Scientist: The target is a Flavobacteriaceae protein annotated as polyketide cyclase / dehydrase and lipid transport.

Target sequence: MNEQDYKDWRVVQSVELGATAEQVWDVIGGFYTIHKWHPDITQLDVINDQTDTRQLRRLLTFPGQPQAIEELVSMDNANHHYRYKWHWGEWGEAIHKYYSDLRVIDVKGGTSIVQWVATFYYKEDAISEFYQRGFDELLKLFPLVKESANTI

Starting minibinder: LKLGEDYTKDEIVEAAKRLELLRHEVVVAIEVFGLDPSLADNAPSSSRTSRYIIRGDKMKIIRR

Here is the predicted structure of the unmutated complex.
């Protein structure tokens, strides 16, 4: 029952935004500020002792959905990258080995690329739509001024 | 390139050279496959988002 249709997923999502990596990171690079930009998240609570930097956790509240607790694995502000993992949640009983990386990469010309990566063990892709809704919001905040391609 | 199908490293490189991939898609491919960063130099920009499902040595690209 537990793992009958489960498989390992590695799902990457990316988007180009009309701002520098530093400008985008100022908005999305805080582990404790995701609720300020991601539309699914209405509340974030810090639920760890902030004097113990090895157990940095965020409790996320979604409208009409079970809560989730995620733990920061590493924060690299200089390279605009943080990694986190699943700690607890009702989905956590069904989704295993969840890790995620959020990264922003500079592109010459003043744009940047956000990459959001999840690895997990589960029966289906439970993550991509959540990431997509975040990207849709980021595109509103940082629209590309000009698109260079008509062939796409 | 037919989006939504599984492609090898070589197929992705060829698509990038033909300017069939968006800049952010080429950047992802460079990181995943350890490719030459210059592949992204001429790639077009677009506000479309992309999702990648990577299994073994293959990549599926889904563009929204």
């Amino acid at each position: 029952m537990n793992e009958q249709d489960y498989k390992d997923w590695r799902v990457v999502q990316s988007v180009e935004l009309g701002a520098t990596a530093e400008q985008v990171w100022d908005v999305i690079g805080g582990f404790y500020t995701i609720h300020k930009w991601h539309p699914d998240i209405t509340q974030l609570d810090v639920i760890n002792d902030q004097t113990d930097t090895r157990q940095l956790r965020r409790l996320l509240t979604f409208p009409g959905q079970p809560q989730a607790i995620e733990e920061l694995v590493s924060m690299d502000n200089a390279n605009h990258h943080y990694r986190y993992k699943w700690h607890w949640g009702e989905w956590g009983e069904a989704i295993h080995k969840y890790y995620s990386d959020l990264r922003v990469i500079d592109v010459k010309g003043g744009t940047s690329i956000v990459q959001w990566v999840a690895t997990f063990y589960y029966k289906e892709d439970a993550i991509s739509e959540f990431y997509q809704r975040g990207f849709d919001e980021l595109l509103k905040l940082f629209p590309l001024v000009k698109e260079s391609a008509n062939t796409i | 390139l037919k989006l939504g199908e599984d492609y090898t490293k070589d197929e992705i490189v060829e698509a990038a050279k033909r300017l069939e991939l968006l800049r952010h898609e080429v950047v992802v491919a460079i990181e995943v496959f350890g490719l030459d960063p210059s592949l992204a130099d001429n790639a077009p920009s677009s506000s479309r988002t992309s999702r990648y499902i990577i299994r073994g040595d293959k990549m599926k690209i889904i563009r929204r």

Colleague: All structures and binding outcomes here come from computation rather than measurement.

Scientist: The first trial is Y52Q. The binder's Tyr52 pairs its backbone with target Val12, rests against Val12 and Gln13, and hydrogen-bonds to Ser14. What does glutamine do?

Colleague: It makes a far poorer predicted binder, with no reliable placement on the target. Losing the ring may unsettle the strand pairing, but there are no dependable contacts to check that against.

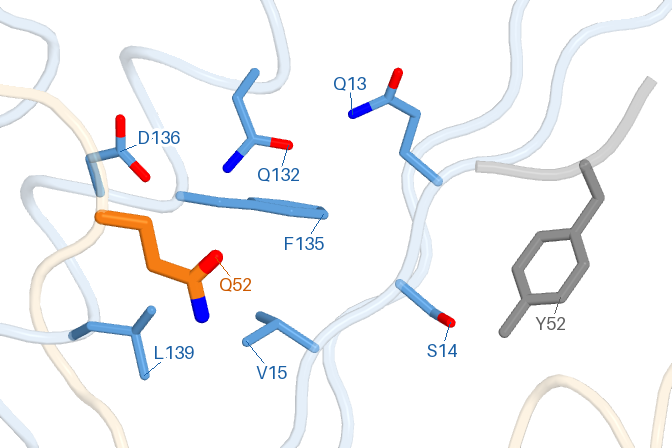
Y52Q overlaid on the parent's pose near target Gln13, Ser14 and Val15, with old side chains gray, new ones orange and target residues blue. Each close-up shows one of several predicted models, with close polar atoms joined by dashes; the text follows the consensus of the predictions, so the two can differ.

Scientist: What about S47T+S50M+R51G+Y52F? Besides Tyr52, this changes Ser47, hydrogen-bonded to target Glu147; Ser50, backbone-paired with target Ser14; and Arg51, salt-bridged to target Asp125.

Colleague: The modelled interaction gets much weaker, and the binding mode is uncertain. Glycine removes a charged side chain and tends to loosen strands, though any of the four could be responsible.

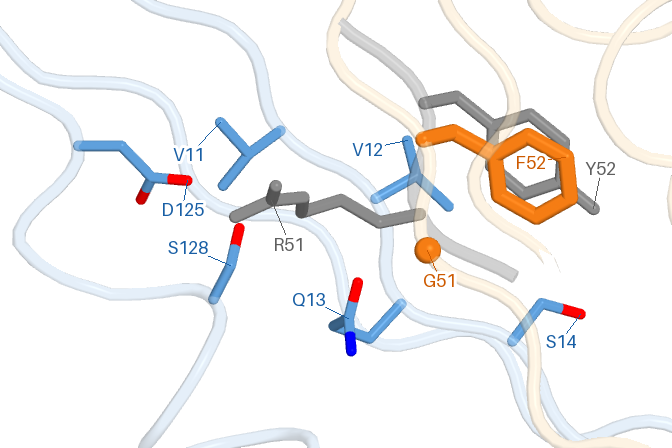
Y52F and R51G near target Val12, Gln13, Ser14 and Asp125.

Scientist: And R48W? The binder's Arg48, in a loop, only grazes target Ile152.

Colleague: Predicted binding is essentially unchanged. Tryptophan just brushes target Val15, so it apparently finds no pocket to fill.

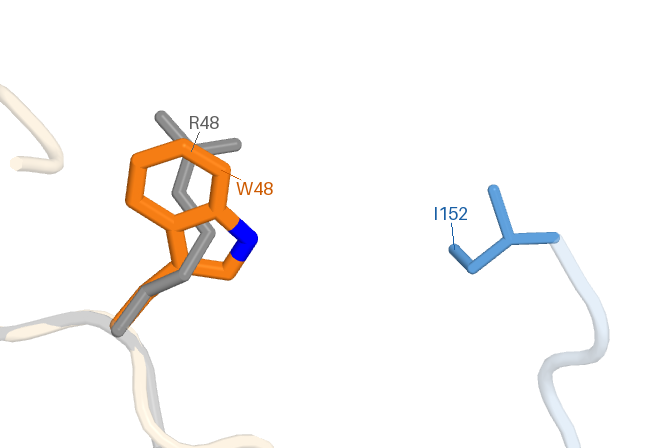
R48W with target Ile152.

Scientist: L22K changes a binder loop residue that makes no lasting contact with the target. How does it fare?

Colleague: It is a better predicted binder and becomes the parent sequence. Lys22 makes no lasting contact either. Elsewhere, Arg23 and Arg51 gain hydrogen bonds to target Thr111 and Gln13, while a few contacts disappear, including Arg51's bridge to Asp125. Lysine may suit an exposed site better, but the contacts don't explain the gain.

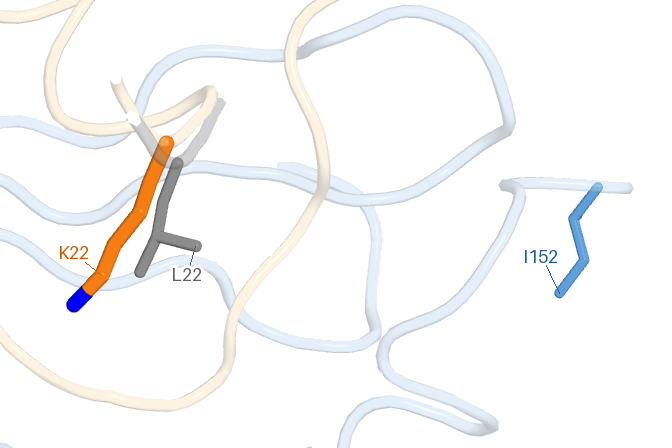
L22K with target Ile152.

Scientist: Next is T49I+R51Q+Y52I+I54P. Thr49 lies against target Val15, Gln132 and Phe135, and Arg51 now bridges to target Glu129. Tyr52 and Ile54 pair with the backbones of target Val12 and Arg10.

Colleague: The modelled interaction stays about level, so the parent sequence stands. Ile49 reaches target Leu139, and Gln51 hydrogen-bonds to Asp125 and Ser128. Ile52 keeps only its backbone bond, while Pro54, lacking an amide hydrogen, loses its pairing. Gains and losses may cancel.

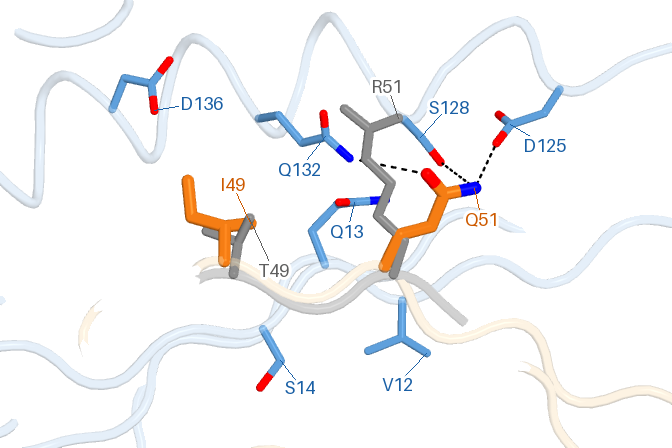
T49I and R51Q near target Gln13, Asp125, Ser128 and Gln132.

Scientist: What about T49S alone? Alongside its packing, Thr49 hydrogen-bonds to target Gln132.

Colleague: It is expected to make little difference. Serine keeps that bond and the Val15 contact, loses Phe135, and adds a hydrogen bond to target Gln13. The methyl group seems dispensable.

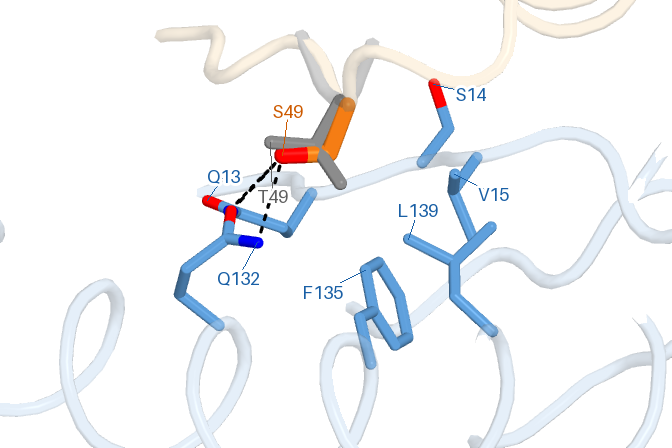
T49S near target Gln13, Val15, Gln132 and Phe135.

Scientist: Then H24D+V27W+R48Y+T49Q? On the binder's helix, His24 hydrogen-bonds to target Ser14 and touches Val15, Glu16 and Ile113, while Val27 meets Ile105 and Ile113. Arg48 skims target Val15, beside Thr49's site.

Colleague: This is a much poorer predicted binder. Asp24 keeps the Ser14 bond but loses contact with Glu16. Trp27 still meets both isoleucines, Tyr48 remains peripheral, and Gln49 adds hydrogen bonds to target Gln13 and Asp136. Repulsion between Asp24 and Glu16 is plausible, as is crowding by tryptophan, but neither is isolated.

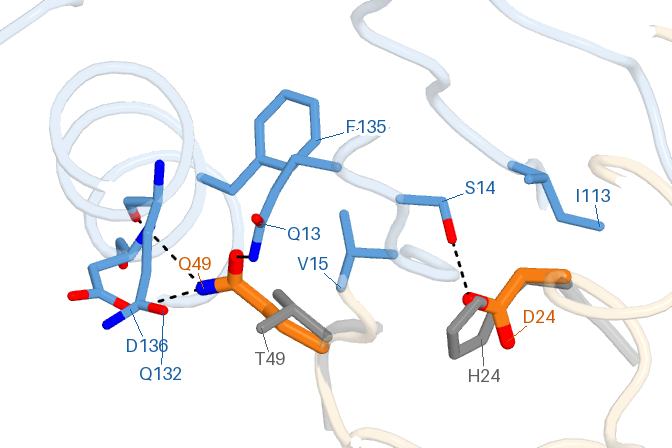
T49Q and H24D near target Ser14, Ile113, Gln132 and Asp136.

Scientist: Y52N replaces the binder's tyrosine lying over target Val12 and Gln13. What happens?

Colleague: The modelled interaction gets stronger, making this the parent sequence. Asn52 keeps the backbone pairing and the Ser14 hydrogen bond, and adds a bond to Val12's backbone. The binder's Glu31 also gains a salt bridge to target Arg103. The ring is evidently unnecessary. Since glutamine fared so differently, the short amide's exact reach may matter.

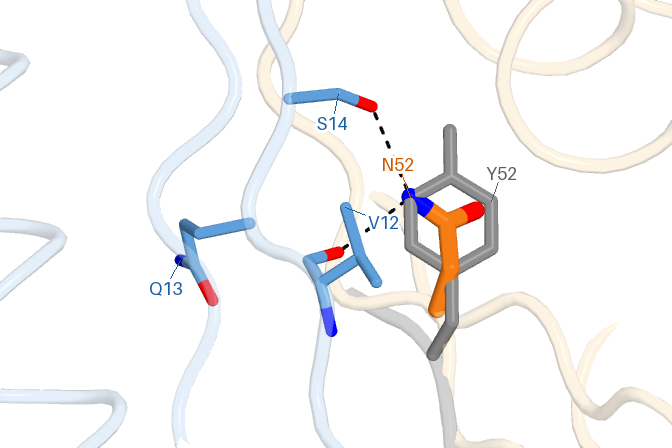
Y52N with target Val12, Gln13 and Ser14.

Scientist: How about H24I+V28Q+S46N+R51M? His24 bonds to target Ser14, Val28 touches Val12, Ser46 pairs with Glu16's backbone, and Arg51 bridges to Asp125 and Glu129.

Colleague: Together they are expected to hurt badly, and no trustworthy complex emerges. Isoleucine and methionine cannot make the polar side-chain bonds of His24 and Arg51, which may contribute.

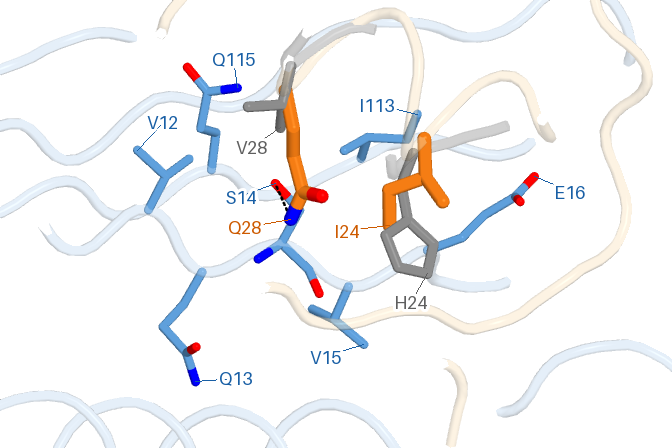
H24I and V28Q near target Val12, Ser14, Ile113 and Gln115.

Scientist: And H24F+E31V+S46T+I54K? Along with His24 and Ser46, this alters Glu31, which engages target Arg103 and Gln115, and Ile54, which lies against target Arg10.

Colleague: Predicted binding falls sharply, leaving the binder's position unresolved. Phenylalanine lacks histidine's hydrogen-bonding nitrogens, valine gives up a salt bridge, and lysine would put positive charge beside Arg10. Their effects can't be separated.

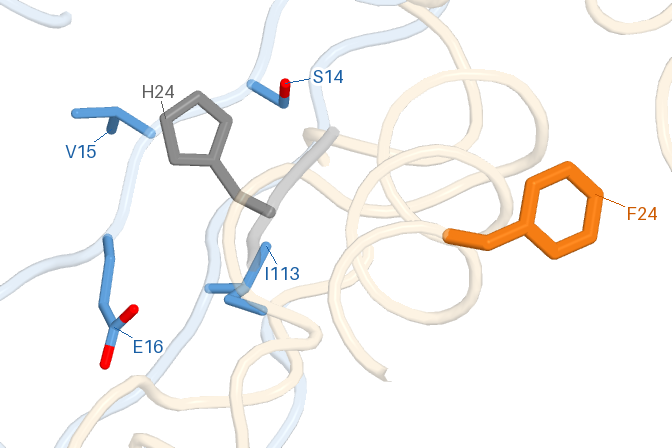
H24F overlaid on the parent's pose near target Ser14, Val15, Glu16 and Ile113.

Scientist: What of H24F+R48S+I54F+R64K? His24 and Ile54 sit as before, Arg48 is at the fringe, and the binder's terminal Arg64 touches target Gln132 and bridges to Asp136.

Colleague: It too is a far poorer predicted binder, without a dependable docking arrangement. The shared H24F is a suspect, though both trials also replace Ile54.

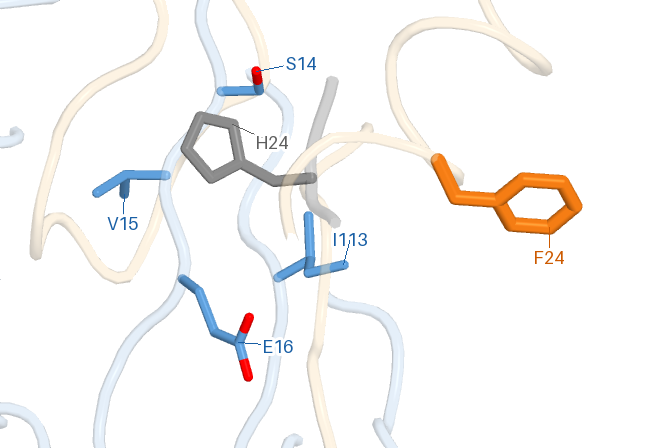
H24F superposed on the parent's pose beside target Ser14, Val15, Glu16 and Ile113.

Scientist: S50F is a single mutation in the binder's strand, where Ser50 pairs its backbone with target Ser14. Does the side chain matter?

Colleague: The modelled interaction weakens greatly, and the placement becomes unreliable. A large ring may not fit where the backbones meet. That would agree with the earlier combination containing methionine here.

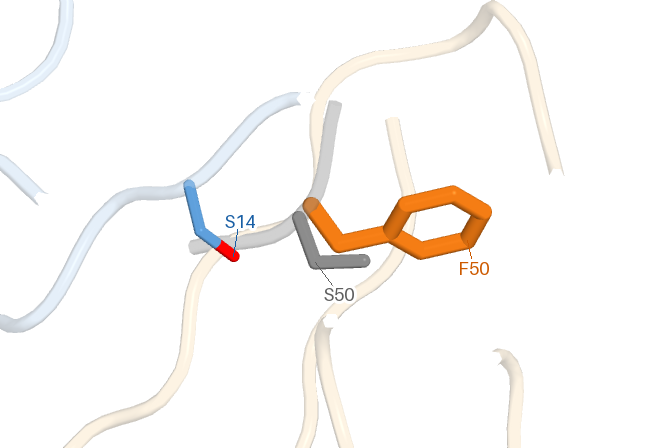
S50F with target Ser14.

Scientist: Now L19G+E31Q+N52L+R55E. Leu19 has no persistent target contact, Glu31 engages target Arg103 and Gln115, Asn52 bonds to Val12 and Ser14, and Arg55 sits near target Lys7.

Colleague: The combination is expected to help and becomes the parent sequence. Glu55 turns a like-charge encounter into a salt bridge with Lys7. Gln31 keeps the Gln115 bond but loses Arg103, Leu52 keeps only the backbone pairing, and Gly19 stays off the interface. The charge reversal is an appealing explanation, but it isn't tested alone.

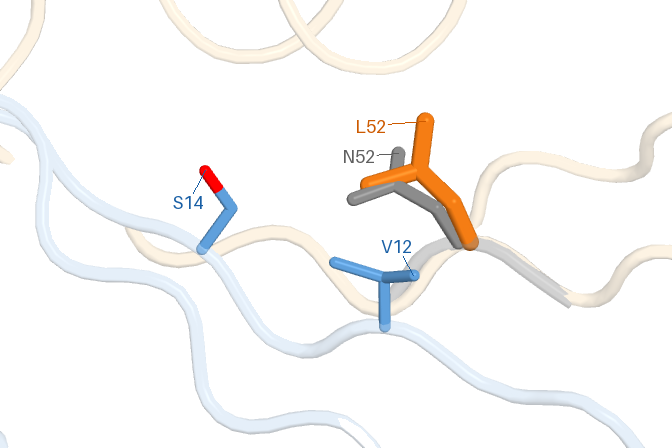
N52L with target Val12 and Ser14.

Scientist: What does S45Y do? The binder's Ser45 hydrogen-bonds from its loop to target Glu16.

Colleague: Predicted binding hardly moves. Tyr45 leans against Glu16 and forms a backbone bond with target Ser148, perhaps offsetting the lost hydrogen bond.

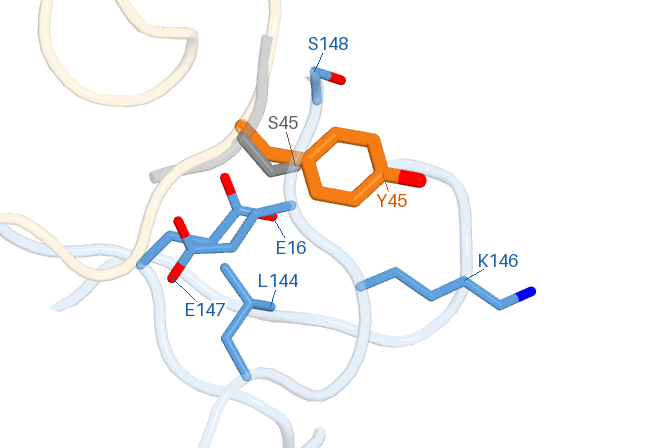
S45Y near target Glu16, Leu144 and Ser148.

Scientist: And H24G? His24 bonds to target Ser14, including its backbone, and nestles against Val15 and Ile113.

Colleague: The modelled interaction gets weaker. Glycine loses those bonds and only skims Ser14 and Ile113; it may also destabilize the helix. This isolates a benefit of histidine over glycine, which probably comes from filling the site while hydrogen-bonding.

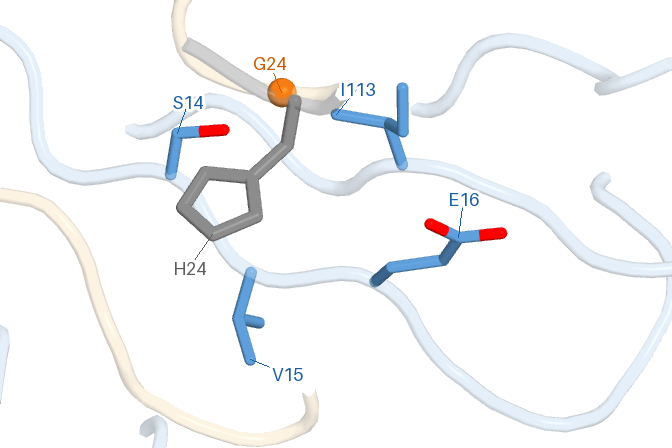
H24G near target Ser14, Val15, Glu16 and Ile113.

Scientist: What about R23Q+V27L+S45W+L52Y? Arg23 bridges to target Glu16 and touches Val107, Val27 meets Ile113, Ser45 bonds to Glu16, and Leu52 pairs with Val12.

Colleague: That gives a much poorer predicted binder, with no well-defined complex. Changing both partners of Glu16 while adding bulk could be costly, but no single cause can be assigned.

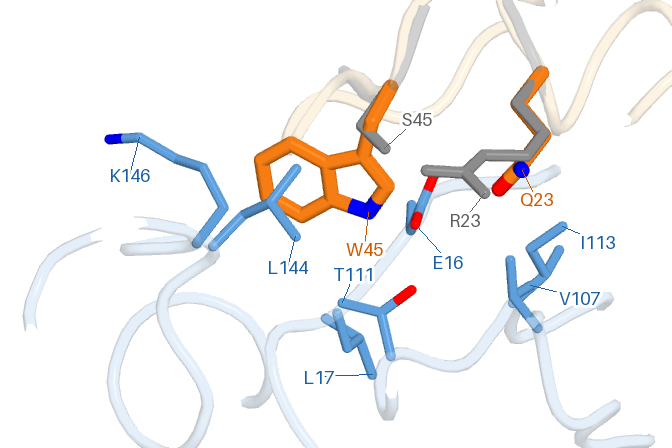
S45W and R23Q overlaid on the parent's pose near target Glu16, Val107 and Leu144.

Scientist: V27I enlarges the binder residue resting on target Ile113. What follows?

Colleague: The expected effect is neutral. Isoleucine touches the same residue, so its extra carbon seems to add nothing useful.

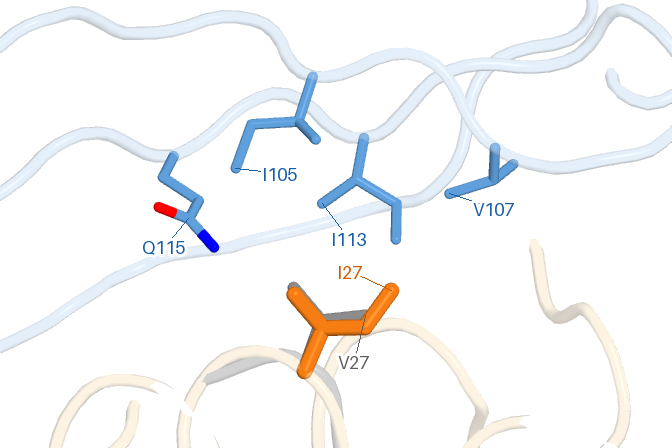
V27I near target Ile105, Val107, Ile113 and Gln115.

Scientist: And L52Y alone, where Leu52 contributes just its backbone bond to target Val12?

Colleague: It is expected to hurt. Tyrosine regains its contacts with target Val12, Gln13 and Ser14, but Ile53 loses target Val11, and Arg64 loses its bonds to Glu129 and Gln132. The ring may shift the strand, so more contacts at one position need not improve the whole interface.

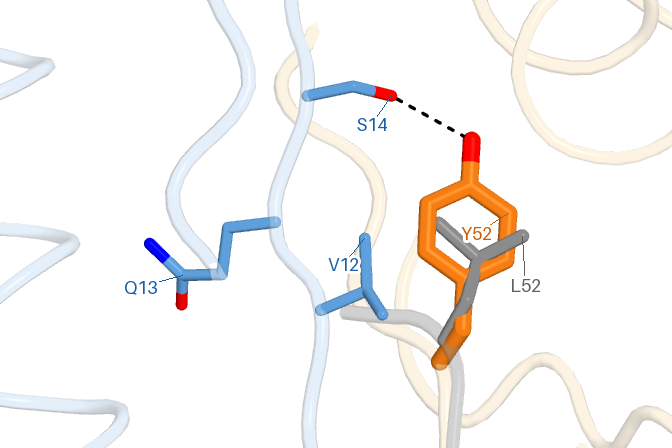
L52Y with target Val12, Gln13 and Ser14.

Scientist: Which design comes out best overall?

Colleague: The one carrying L19G+L22K+E31Q+Y52L+R55E. It is a far better predicted binder than the start, with a confidently modelled interface.

Final sequence: LKLGEDYTKDEIVEAAKRGELKRHEVVVAIQVFGLDPSLADNAPSSSRTSRLIIEGDKMKIIRR

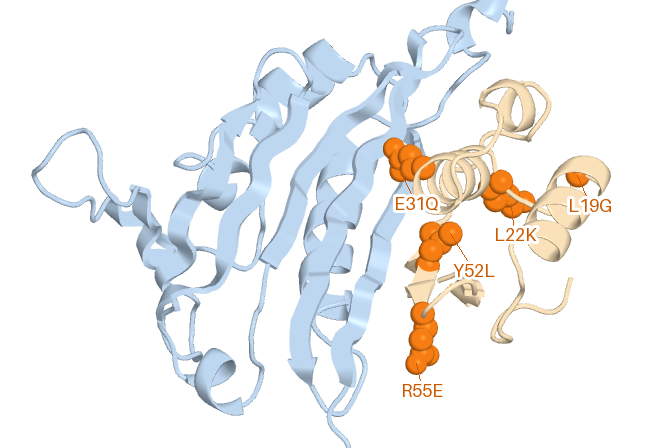
The final complex, with the target pale blue, the binder pale orange and side chains that differ from the start as orange spheres.

Scientist: So what does this target want from a binder?

Colleague: The predictions favor a strand whose positions 50, 52 and 54 pair with the backbones of target Ser14, Val12 and Arg10. They favor small serine at 50, and leucine or asparagine over tyrosine at 52, where glutamine does badly. Along that strand, the best design has Arg51 facing target Asp125, Ile53 against Trp9 and Val11, and acidic Glu55 facing Lys7, though their individual contributions are untested.

On the helix, they favor His24 against target Ser14 and Ile113, with valine or isoleucine at 27. Arg23 supplies a positive charge for target Glu16, and Gln31 a hydrogen bond for Gln115. Threonine or serine serves at 49 near target Gln132, and lysine beats leucine at 22, away from the interface.

They argue against bulk at 50, replacing His24, and changing several polar anchors at once. Large aromatics at loop positions 45 and 48 bring no predicted gain.